The binder covered a largely helical surface on the globin domain of Candida albicans flavohemoprotein, where a hydrophobic stretch was bordered by loops and by lysine and arginine side chains. The binder's second helix lay along the hydrophobic stretch, with its first and third helices on the flanks.

Target sequence: QLTPAQIKIILDTVPILEEAGETLTQKFYQRMIGNYDEVKPFFNTTDQKLLRQPKILAFALLNYAKNIEDLTPLTDFVKQIVVKHIGLQVLPEHYPIVGTCLIQTMVELLPPEIANKDFLEAWTIAYGNLAKLLIDLEA

Starting binder: SSKERRARLRRLKKGFKNDSDEFLESLRNAKKINKKSANLKMAGLIFTYMRAVMGINDADESLEKEADEIYELMEKQIEEFKKLIN

A model of the two together, with the target as the first chain:
Amino acid sequence: QLTPAQIKIILDTVPILEEAGETLTQKFYQRMIGNYDEVKPFFNTTDQKLLRQPKILAFALLNYAKNIEDLTPLTDFVKQIVVKHIGLQVLPEHYPIVGTCLIQTMVELLPPEIANKDFLEAWTIAYGNLAKLLIDLEA
Amino acid sequence: SSKERRARLRRLKKGFKNDSDEFLESLRNAKKINKKSANLKMAGLIFTYMRAVMGINDADESLEKEADEIYELMEKQIEEFKKLIN
């Protein structure tokens, strides 16, 4: 459960991460493929690779984070999608690795007075909550 | 098999297109858009389908074309979404 102080950290840092834009997505992608062999199969590696996956993931994560105080619209809508599509297979669980890599990329991009121990703890909890929420809704 | 996974990717593309078209149309028809709710719904739509597409084993490079078609569609729908909420 996020504390009010942790929520404030997330809300204060989202605009900074959005400003980083394409730099964040490029470094996220490079960290993912460079350091985590177990996630490479989930990312396109051919000449048709256009950095779409990291841009899309960053977009979705930041939109989750900036509205973290009330997630009811997300949970209600995801439930509707899942129920509507009997047989939609939502697998597998690599969110911990993806989240770790994205958070580490944020730490690399941000000054240490922003990307400190409290920042790391808040974002780790926020991402973990998102991962658990999606797993529970899609089970 | 690659044939089964390709069929699953095609079903995911159709499902995402239908769900995202319906969502975007609901925003176009709304008298007033709740931006926080819309942003969260778009994020949920992306997370749901992105997990499904990424979960399909891509040990065969032939699947990357079908997966990228879905990612390309996601980008197009995200850009349309941004126009509607701005």

All structures and effects on binding were computed, not measured, and may be mistaken.

The first variant, Thr48Val, changed a second-helix residue that only grazed target Val78, Ile81, Leu88 and Glu138. It came out level with the start in the prediction and was not kept. Valine packed against target Val78, Val82 and Leu88, but the closer fit apparently added little.

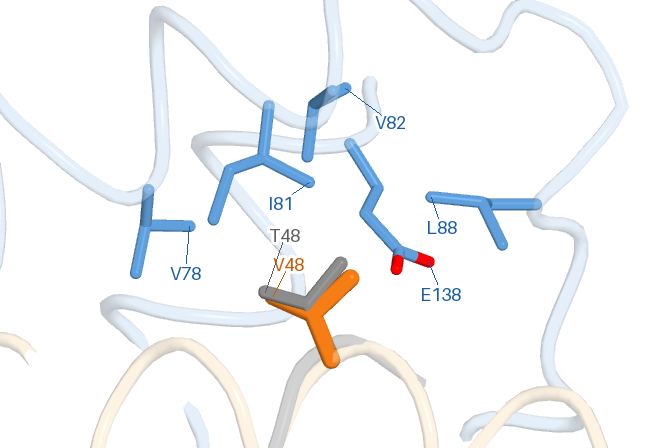
Thr48Val near target Val78, Val82 and Leu88, with the old side chain gray, the new one orange and target residues blue. Each close-up shows one of several predicted models, with close polar atoms joined by dashes; the text goes by what most predictions agree on, which may be fewer bonds.

Asp58Ala changed a binder loop residue that had brushed target Pro41. The variant came out ahead and became the best design so far. Alanine settled against target Pro41 and Phe42, a nonpolar patch that probably suited a methyl group better than a carboxylate.

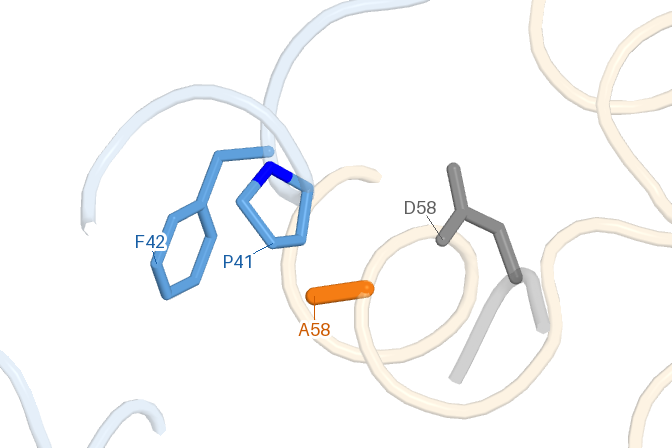
Asp58Ala by target Pro41 and Phe42, with the old binder laid onto the new pose.

In Ser2Lys/Ser37Glu/Asn39Gln/Glu72Asp, the first position had no steady partner, while the others touched target Pro73, Asn63 and Arg52, respectively. The prediction hardly moved, and the changes were dropped. Binder Gln39 added a hydrogen bond to target Asn67 and Asp72 formed a salt bridge with target Arg52, gains perhaps offset by losses elsewhere.

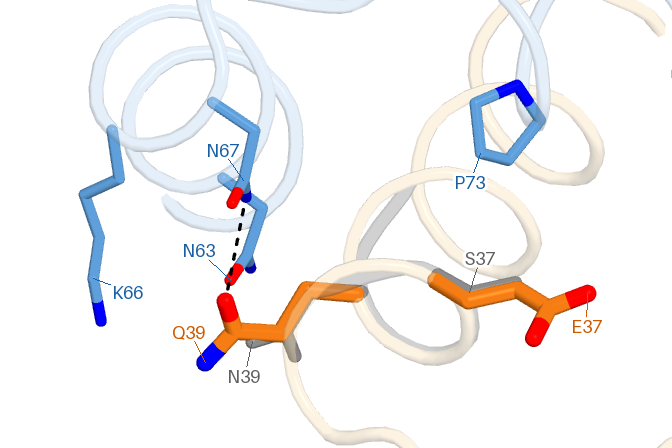
Asn39Gln and Ser37Glu with target Asn63, Asn67 and Pro73.

Thr48Val/Ser62Asp/Ile78Met/Lys82Glu altered the loosely held threonine, a serine without steady contacts, an isoleucine on target Ile56 and Phe59, and a lysine also on Phe59. It finished about even with the best design so far, which stayed. Methionine retained the isoleucine's partners, while binder Glu82 lost touch with the target at no evident net cost.

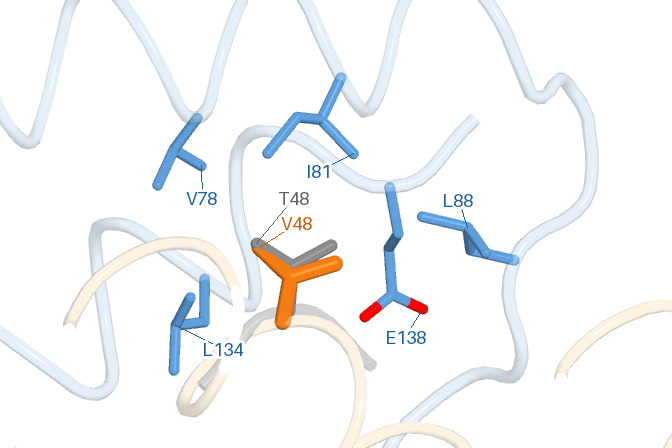
Thr48Val among target Val78, Ile81 and Leu88.

Phe47Leu/Ile78Met paired the same isoleucine change with replacement of a ring lying against target Ala60, Leu61, Tyr64, Leu130 and Leu134. This pair fell behind. Leucine no longer reached target Leu61 or Tyr64, whereas methionine added target Lys55. Since Ile78Met had appeared in a level variant, an underfilled hydrophobic pocket was the likelier cause.

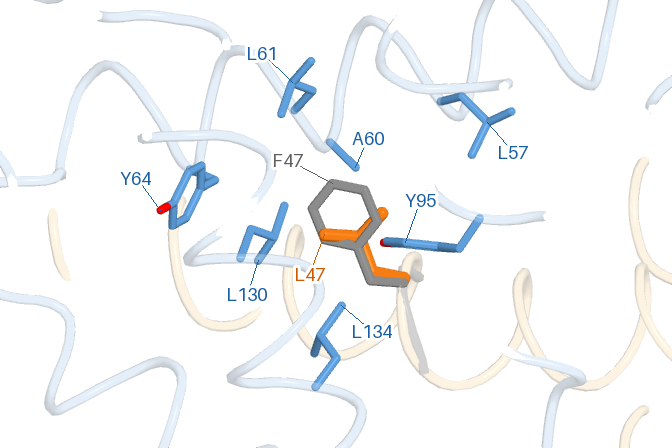
Phe47Leu amid target Ala60, Leu61, Tyr64, Leu130 and Leu134.

Lys36Leu/Lys41Leu/Ala52Tyr/Gly55Leu involved one lysine on target Asn67, another on target Pro73 and Phe77, an alanine skimming target Leu88 and Val90, and a glycine without steady contacts. The prediction put it far behind. The lysines' partners were retained, tyrosine reached target His85, Leu88 and Glu138, and binder Leu55 met target Phe42 and Val90. The added bulk may have displaced the binder's first helix, which lost contacts with target Lys84 and His85.

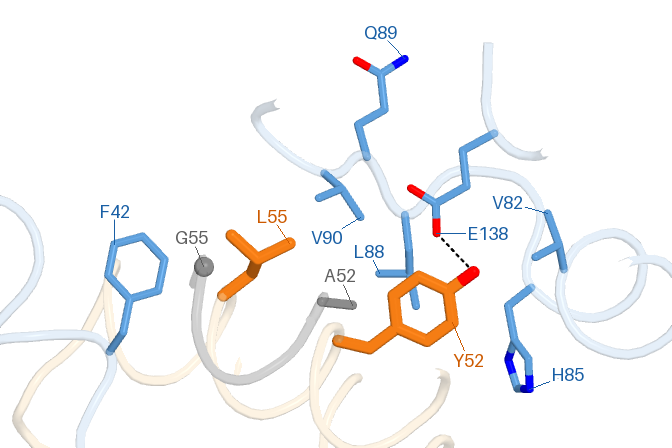
Ala52Tyr and Gly55Leu near target Phe42, His85, Leu88, Val90 and Glu138.

Before Leu45Ile/Asn57Tyr/Glu72Asp/Glu75Asp, the leucine touched target Ile81, the asparagine grazed target Pro41 and Asn44, and both glutamates met target Arg52, with Glu75 also on target Ile56. The variant came out behind. Isoleucine added target Phe77, tyrosine lay on target Phe43 and Asn44, and the aspartates paired with target Arg52 and Lys55. These plausible contacts did not explain the setback.

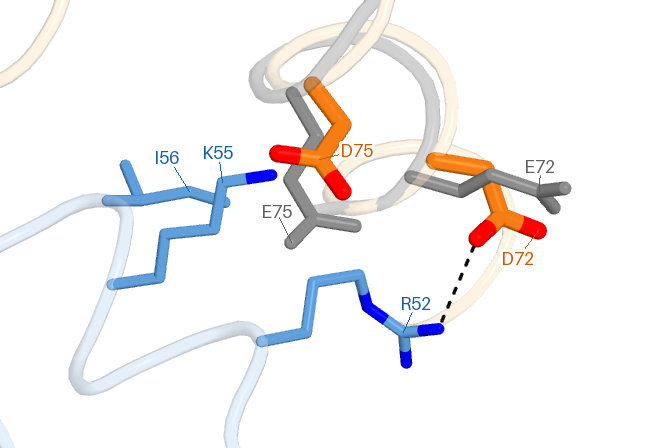
Glu75Asp and Glu72Asp beside target Arg52, Lys55 and Ile56.

Tyr49Leu/Glu64Leu replaced a tyrosine resting on target Ile81 and Leu88 and a glutamate on target Asn44. It trailed the best design so far by a wide margin. Binder Leu49 scarcely reached the target, Leu64 shifted to target Lys49, and the salt bridges to target Lys84 disappeared. Losing the ring, placing leucine by a polar loop, or both could have been responsible.

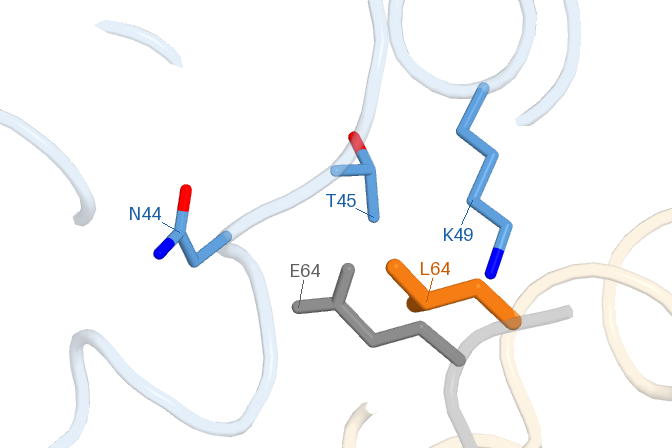
Glu64Leu with target Asn44, Thr45 and Lys49.

Asn39Glu/Asn57Pro changed one asparagine on target Asn63 and another in light contact with target Pro41 and Asn44. It edged slightly ahead and was carried forward. Glutamate kept the old contact and added a salt bridge to target Lys66 and a hydrogen bond to target Asn67, while proline took over packing on target Phe42 from binder Ala58. Either the charge pairing or a stiffer loop may have helped.

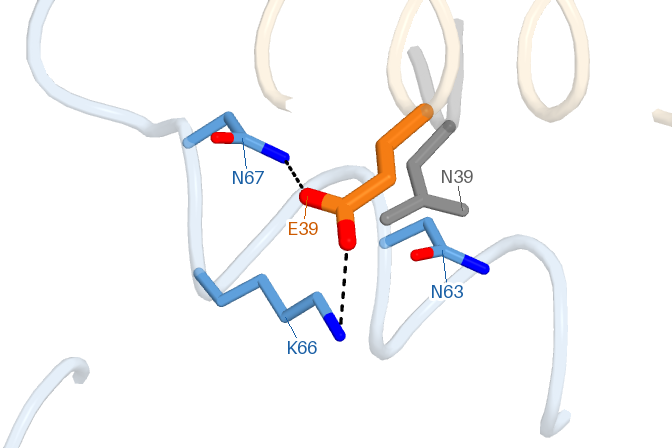
Asn39Glu facing target Asn63, Lys66 and Asn67.

Leu45Met exchanged a binder side chain lying on target Ile81. The outcome was essentially unchanged, so leucine stayed. Methionine also reached target Phe77, suggesting room for another hydrophobic shape but little reward for it.

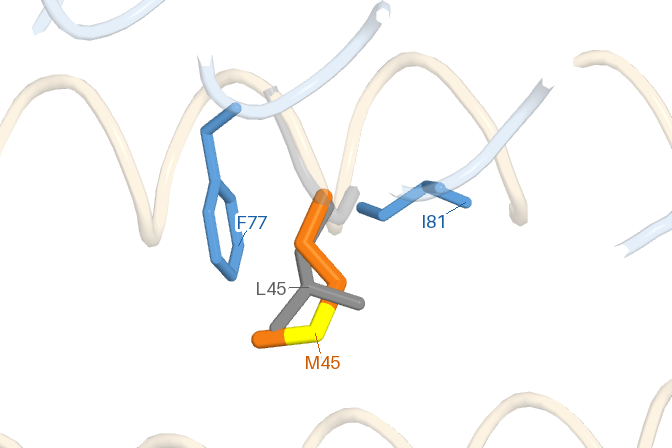
Leu45Met against target Phe77 and Ile81.

Thr48Val/Glu75Asp combined the threonine change with shortening of a glutamate that touched target Ile56 and paired with target Arg52. It came out about level and was set aside. Valine met target Val78, and aspartate gave up Ile56 but bridged target Arg52 and Lys55, possibly an even trade.

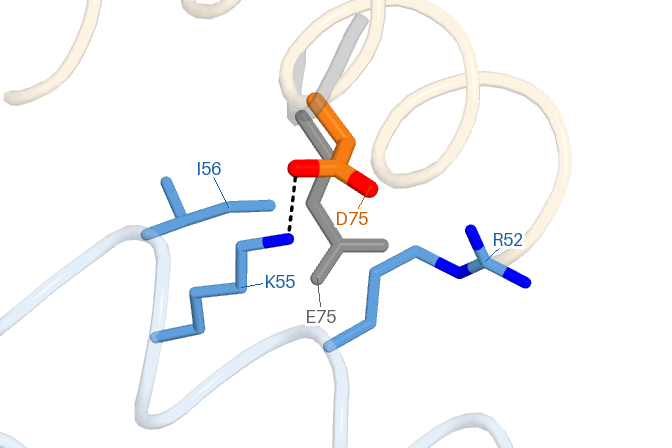
Glu75Asp near target Arg52, Lys55 and Ile56.

Ala43His replaced a second-helix alanine that sat against target Ala60. This variant came out far behind. Histidine hydrogen-bonded to that residue's backbone and reached target Tyr64 and Leu74. Despite the added contacts, the site was probably too tight or too nonpolar for a polar ring.

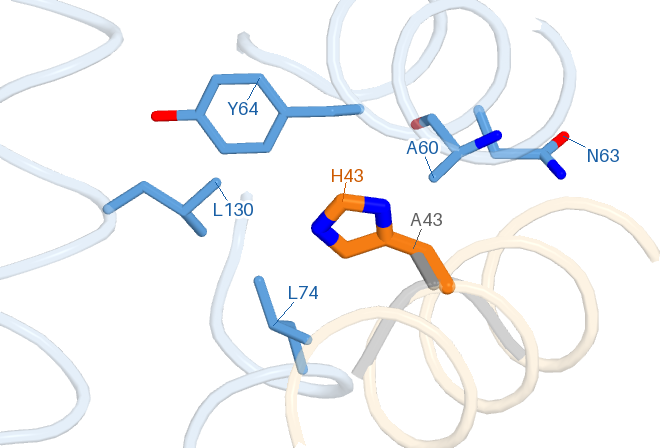
Ala43His among target Ala60, Tyr64 and Leu74.

Glu72Asn changed a third-helix glutamate lying against target Arg52. The prediction placed it behind. Asparagine still touched the arginine and even hydrogen-bonded to it. Because the similarly sized aspartate had featured in a level variant, lost charge seemed a likelier reason than lost length.

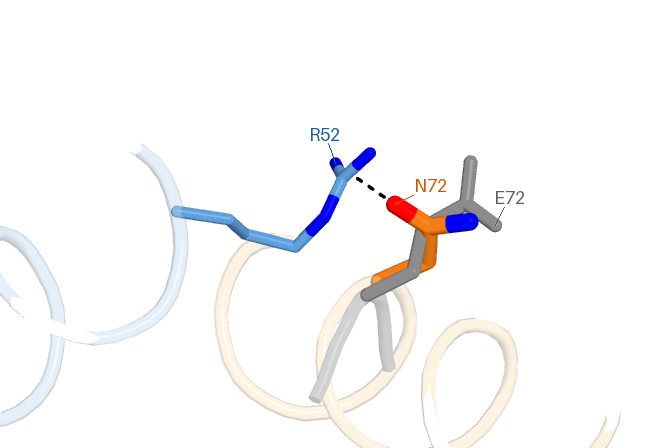
Glu72Asn beside target Arg52.

In Asp19Tyr/Asp68Tyr, the first aspartate had paired with target Lys84 and hydrogen-bonded to target His85, and the second had paired with target Arg52. The variant lost ground. Binder Tyr19 lay on target Ile81 and His85, and Tyr68 on target Thr46, Asp47 and Leu50, packing that apparently could not replace the salt bridges.

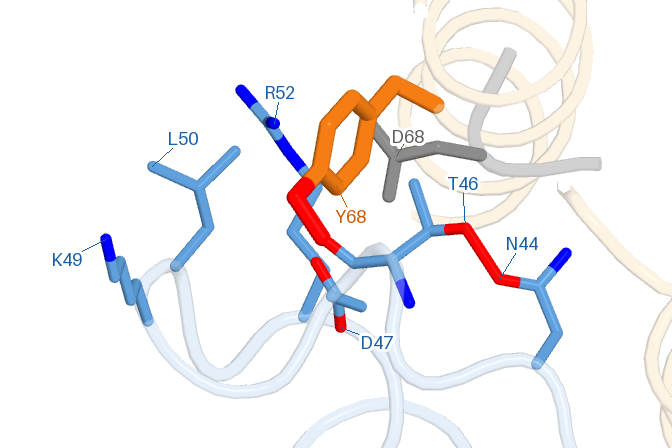
Asp68Tyr with target Thr46, Asp47, Leu50 and Arg52.

Glu39Gln/Pro57His/Glu72Asp/Glu75Asp altered the glutamate paired with target Lys66, the proline on target Phe42 and the glutamates on target Arg52. It roughly tied with the best design so far and was not adopted. Glutamine lost the salt bridge but kept the hydrogen bond to target Asn67, and histidine made only glancing contacts. Salt bridges from the aspartates to target Lys49, Arg52 and Lys55 may have compensated.

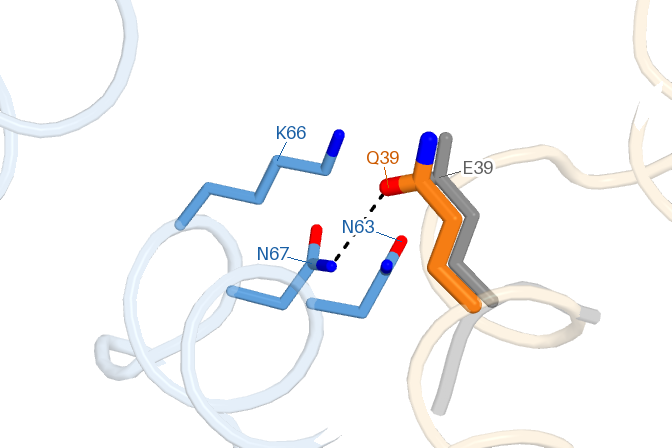
Glu39Gln by target Asn63, Lys66 and Asn67.

Glu39His changed only the glutamate that engaged target Asn63, Lys66 and Asn67. It came out behind. Of those partners histidine retained just Asn63. Unlike glutamine, it gave up the hydrogen bond as well as the salt bridge, which probably contributed.

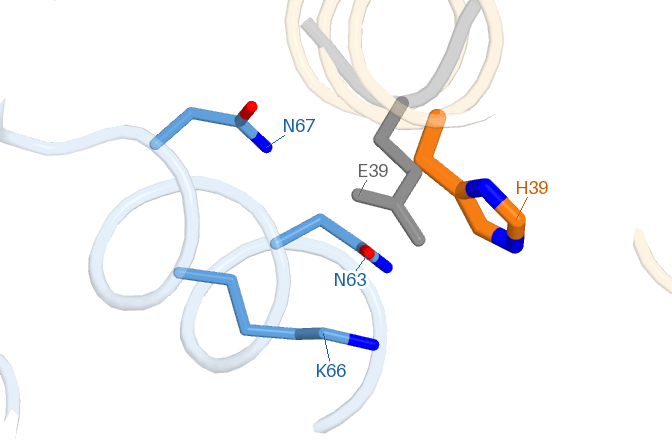
Glu39His by target Asn63, Lys66 and Asn67.

Ser37Glu/Ile56Val/Ala58Leu/Glu75Asp changed a serine on target Pro73, a loop isoleucine grazing target Phe42, an alanine hydrogen-bonded backbone to backbone with target Pro41, and the glutamate on target Arg52 and Ile56. It moved ahead in the prediction, becoming the best design so far. Leucine kept the backbone bond and packed against target Phe42 and Phe43, while binder Asp75 and Glu79 paired with target Lys55. Contacts at binder positions 37 and 56 were unchanged. Covering the aromatic loop was a plausible reason, although none of these changes was tested alone.

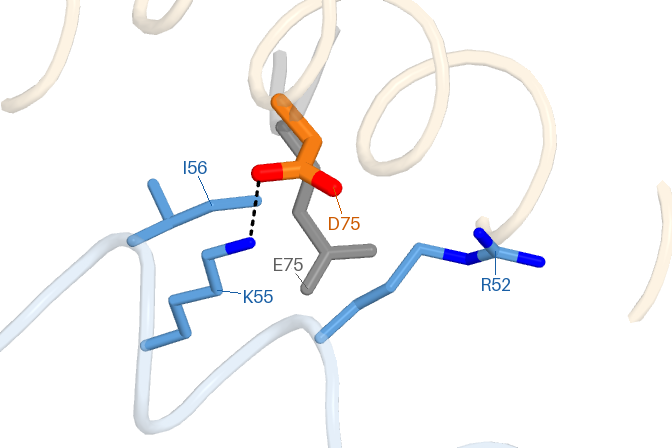
Glu75Asp alongside target Arg52, Lys55 and Ile56.

Met54Ile replaced a second-helix methionine spanning target Phe43 and Tyr95. It slipped slightly behind and was not kept. Isoleucine touched only target Phe43, presumably because its shorter, branched side chain lacked the reach.

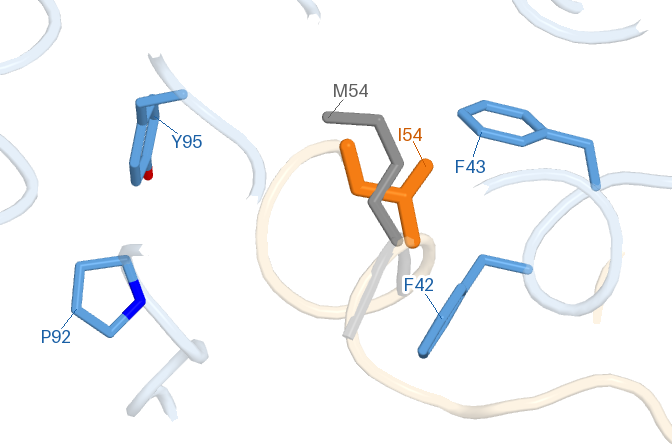
Met54Ile near target Phe43 and Tyr95.

The best design overall carried Ser37Glu/Asn39Glu/Ile56Val/Asn57Pro/Asp58Leu/Glu75Asp. It came out far ahead of the start in the prediction, with a confidently modelled interface.

Final binder: SSKERRARLRRLKKGFKNDSDEFLESLRNAKKINKKEAELKMAGLIFTYMRAVMGVPLADESLEKEADEIYELMDKQIEEFKKLIN

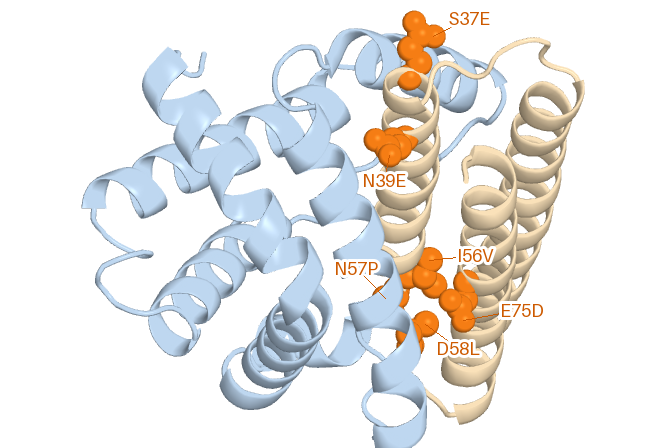
The final complex, with the target pale blue, the binder pale orange and side chains that differ from the start as orange spheres.

Overall, the predictions favored a closely fitted hydrophobic second helix on the binder: a small residue at 43 against target Ala60, a long flexible one at 54 and, judging from combined changes, aromatic rings at 47 and 49. Extra packing at binder positions 45 and 48 brought no evident gain. In the following loop, they favored a nonpolar residue at 58, with proline accepted at 57, over target Pro41, Phe42 and Phe43.

Around that core, the predictions favored acidic binder residues facing the target's basic ones: 19 and 22 toward Lys84, 39 toward Lys66, 68 and 72 toward Arg52, and 75 and 79 toward Lys55. Only positions 39 and 72 among these were tested singly. They disfavored histidine at 39 or 43, asparagine at 72, and the combinations that put bulk at 52 and 55, leucine at 49 and 64, or tyrosine at 19 and 68.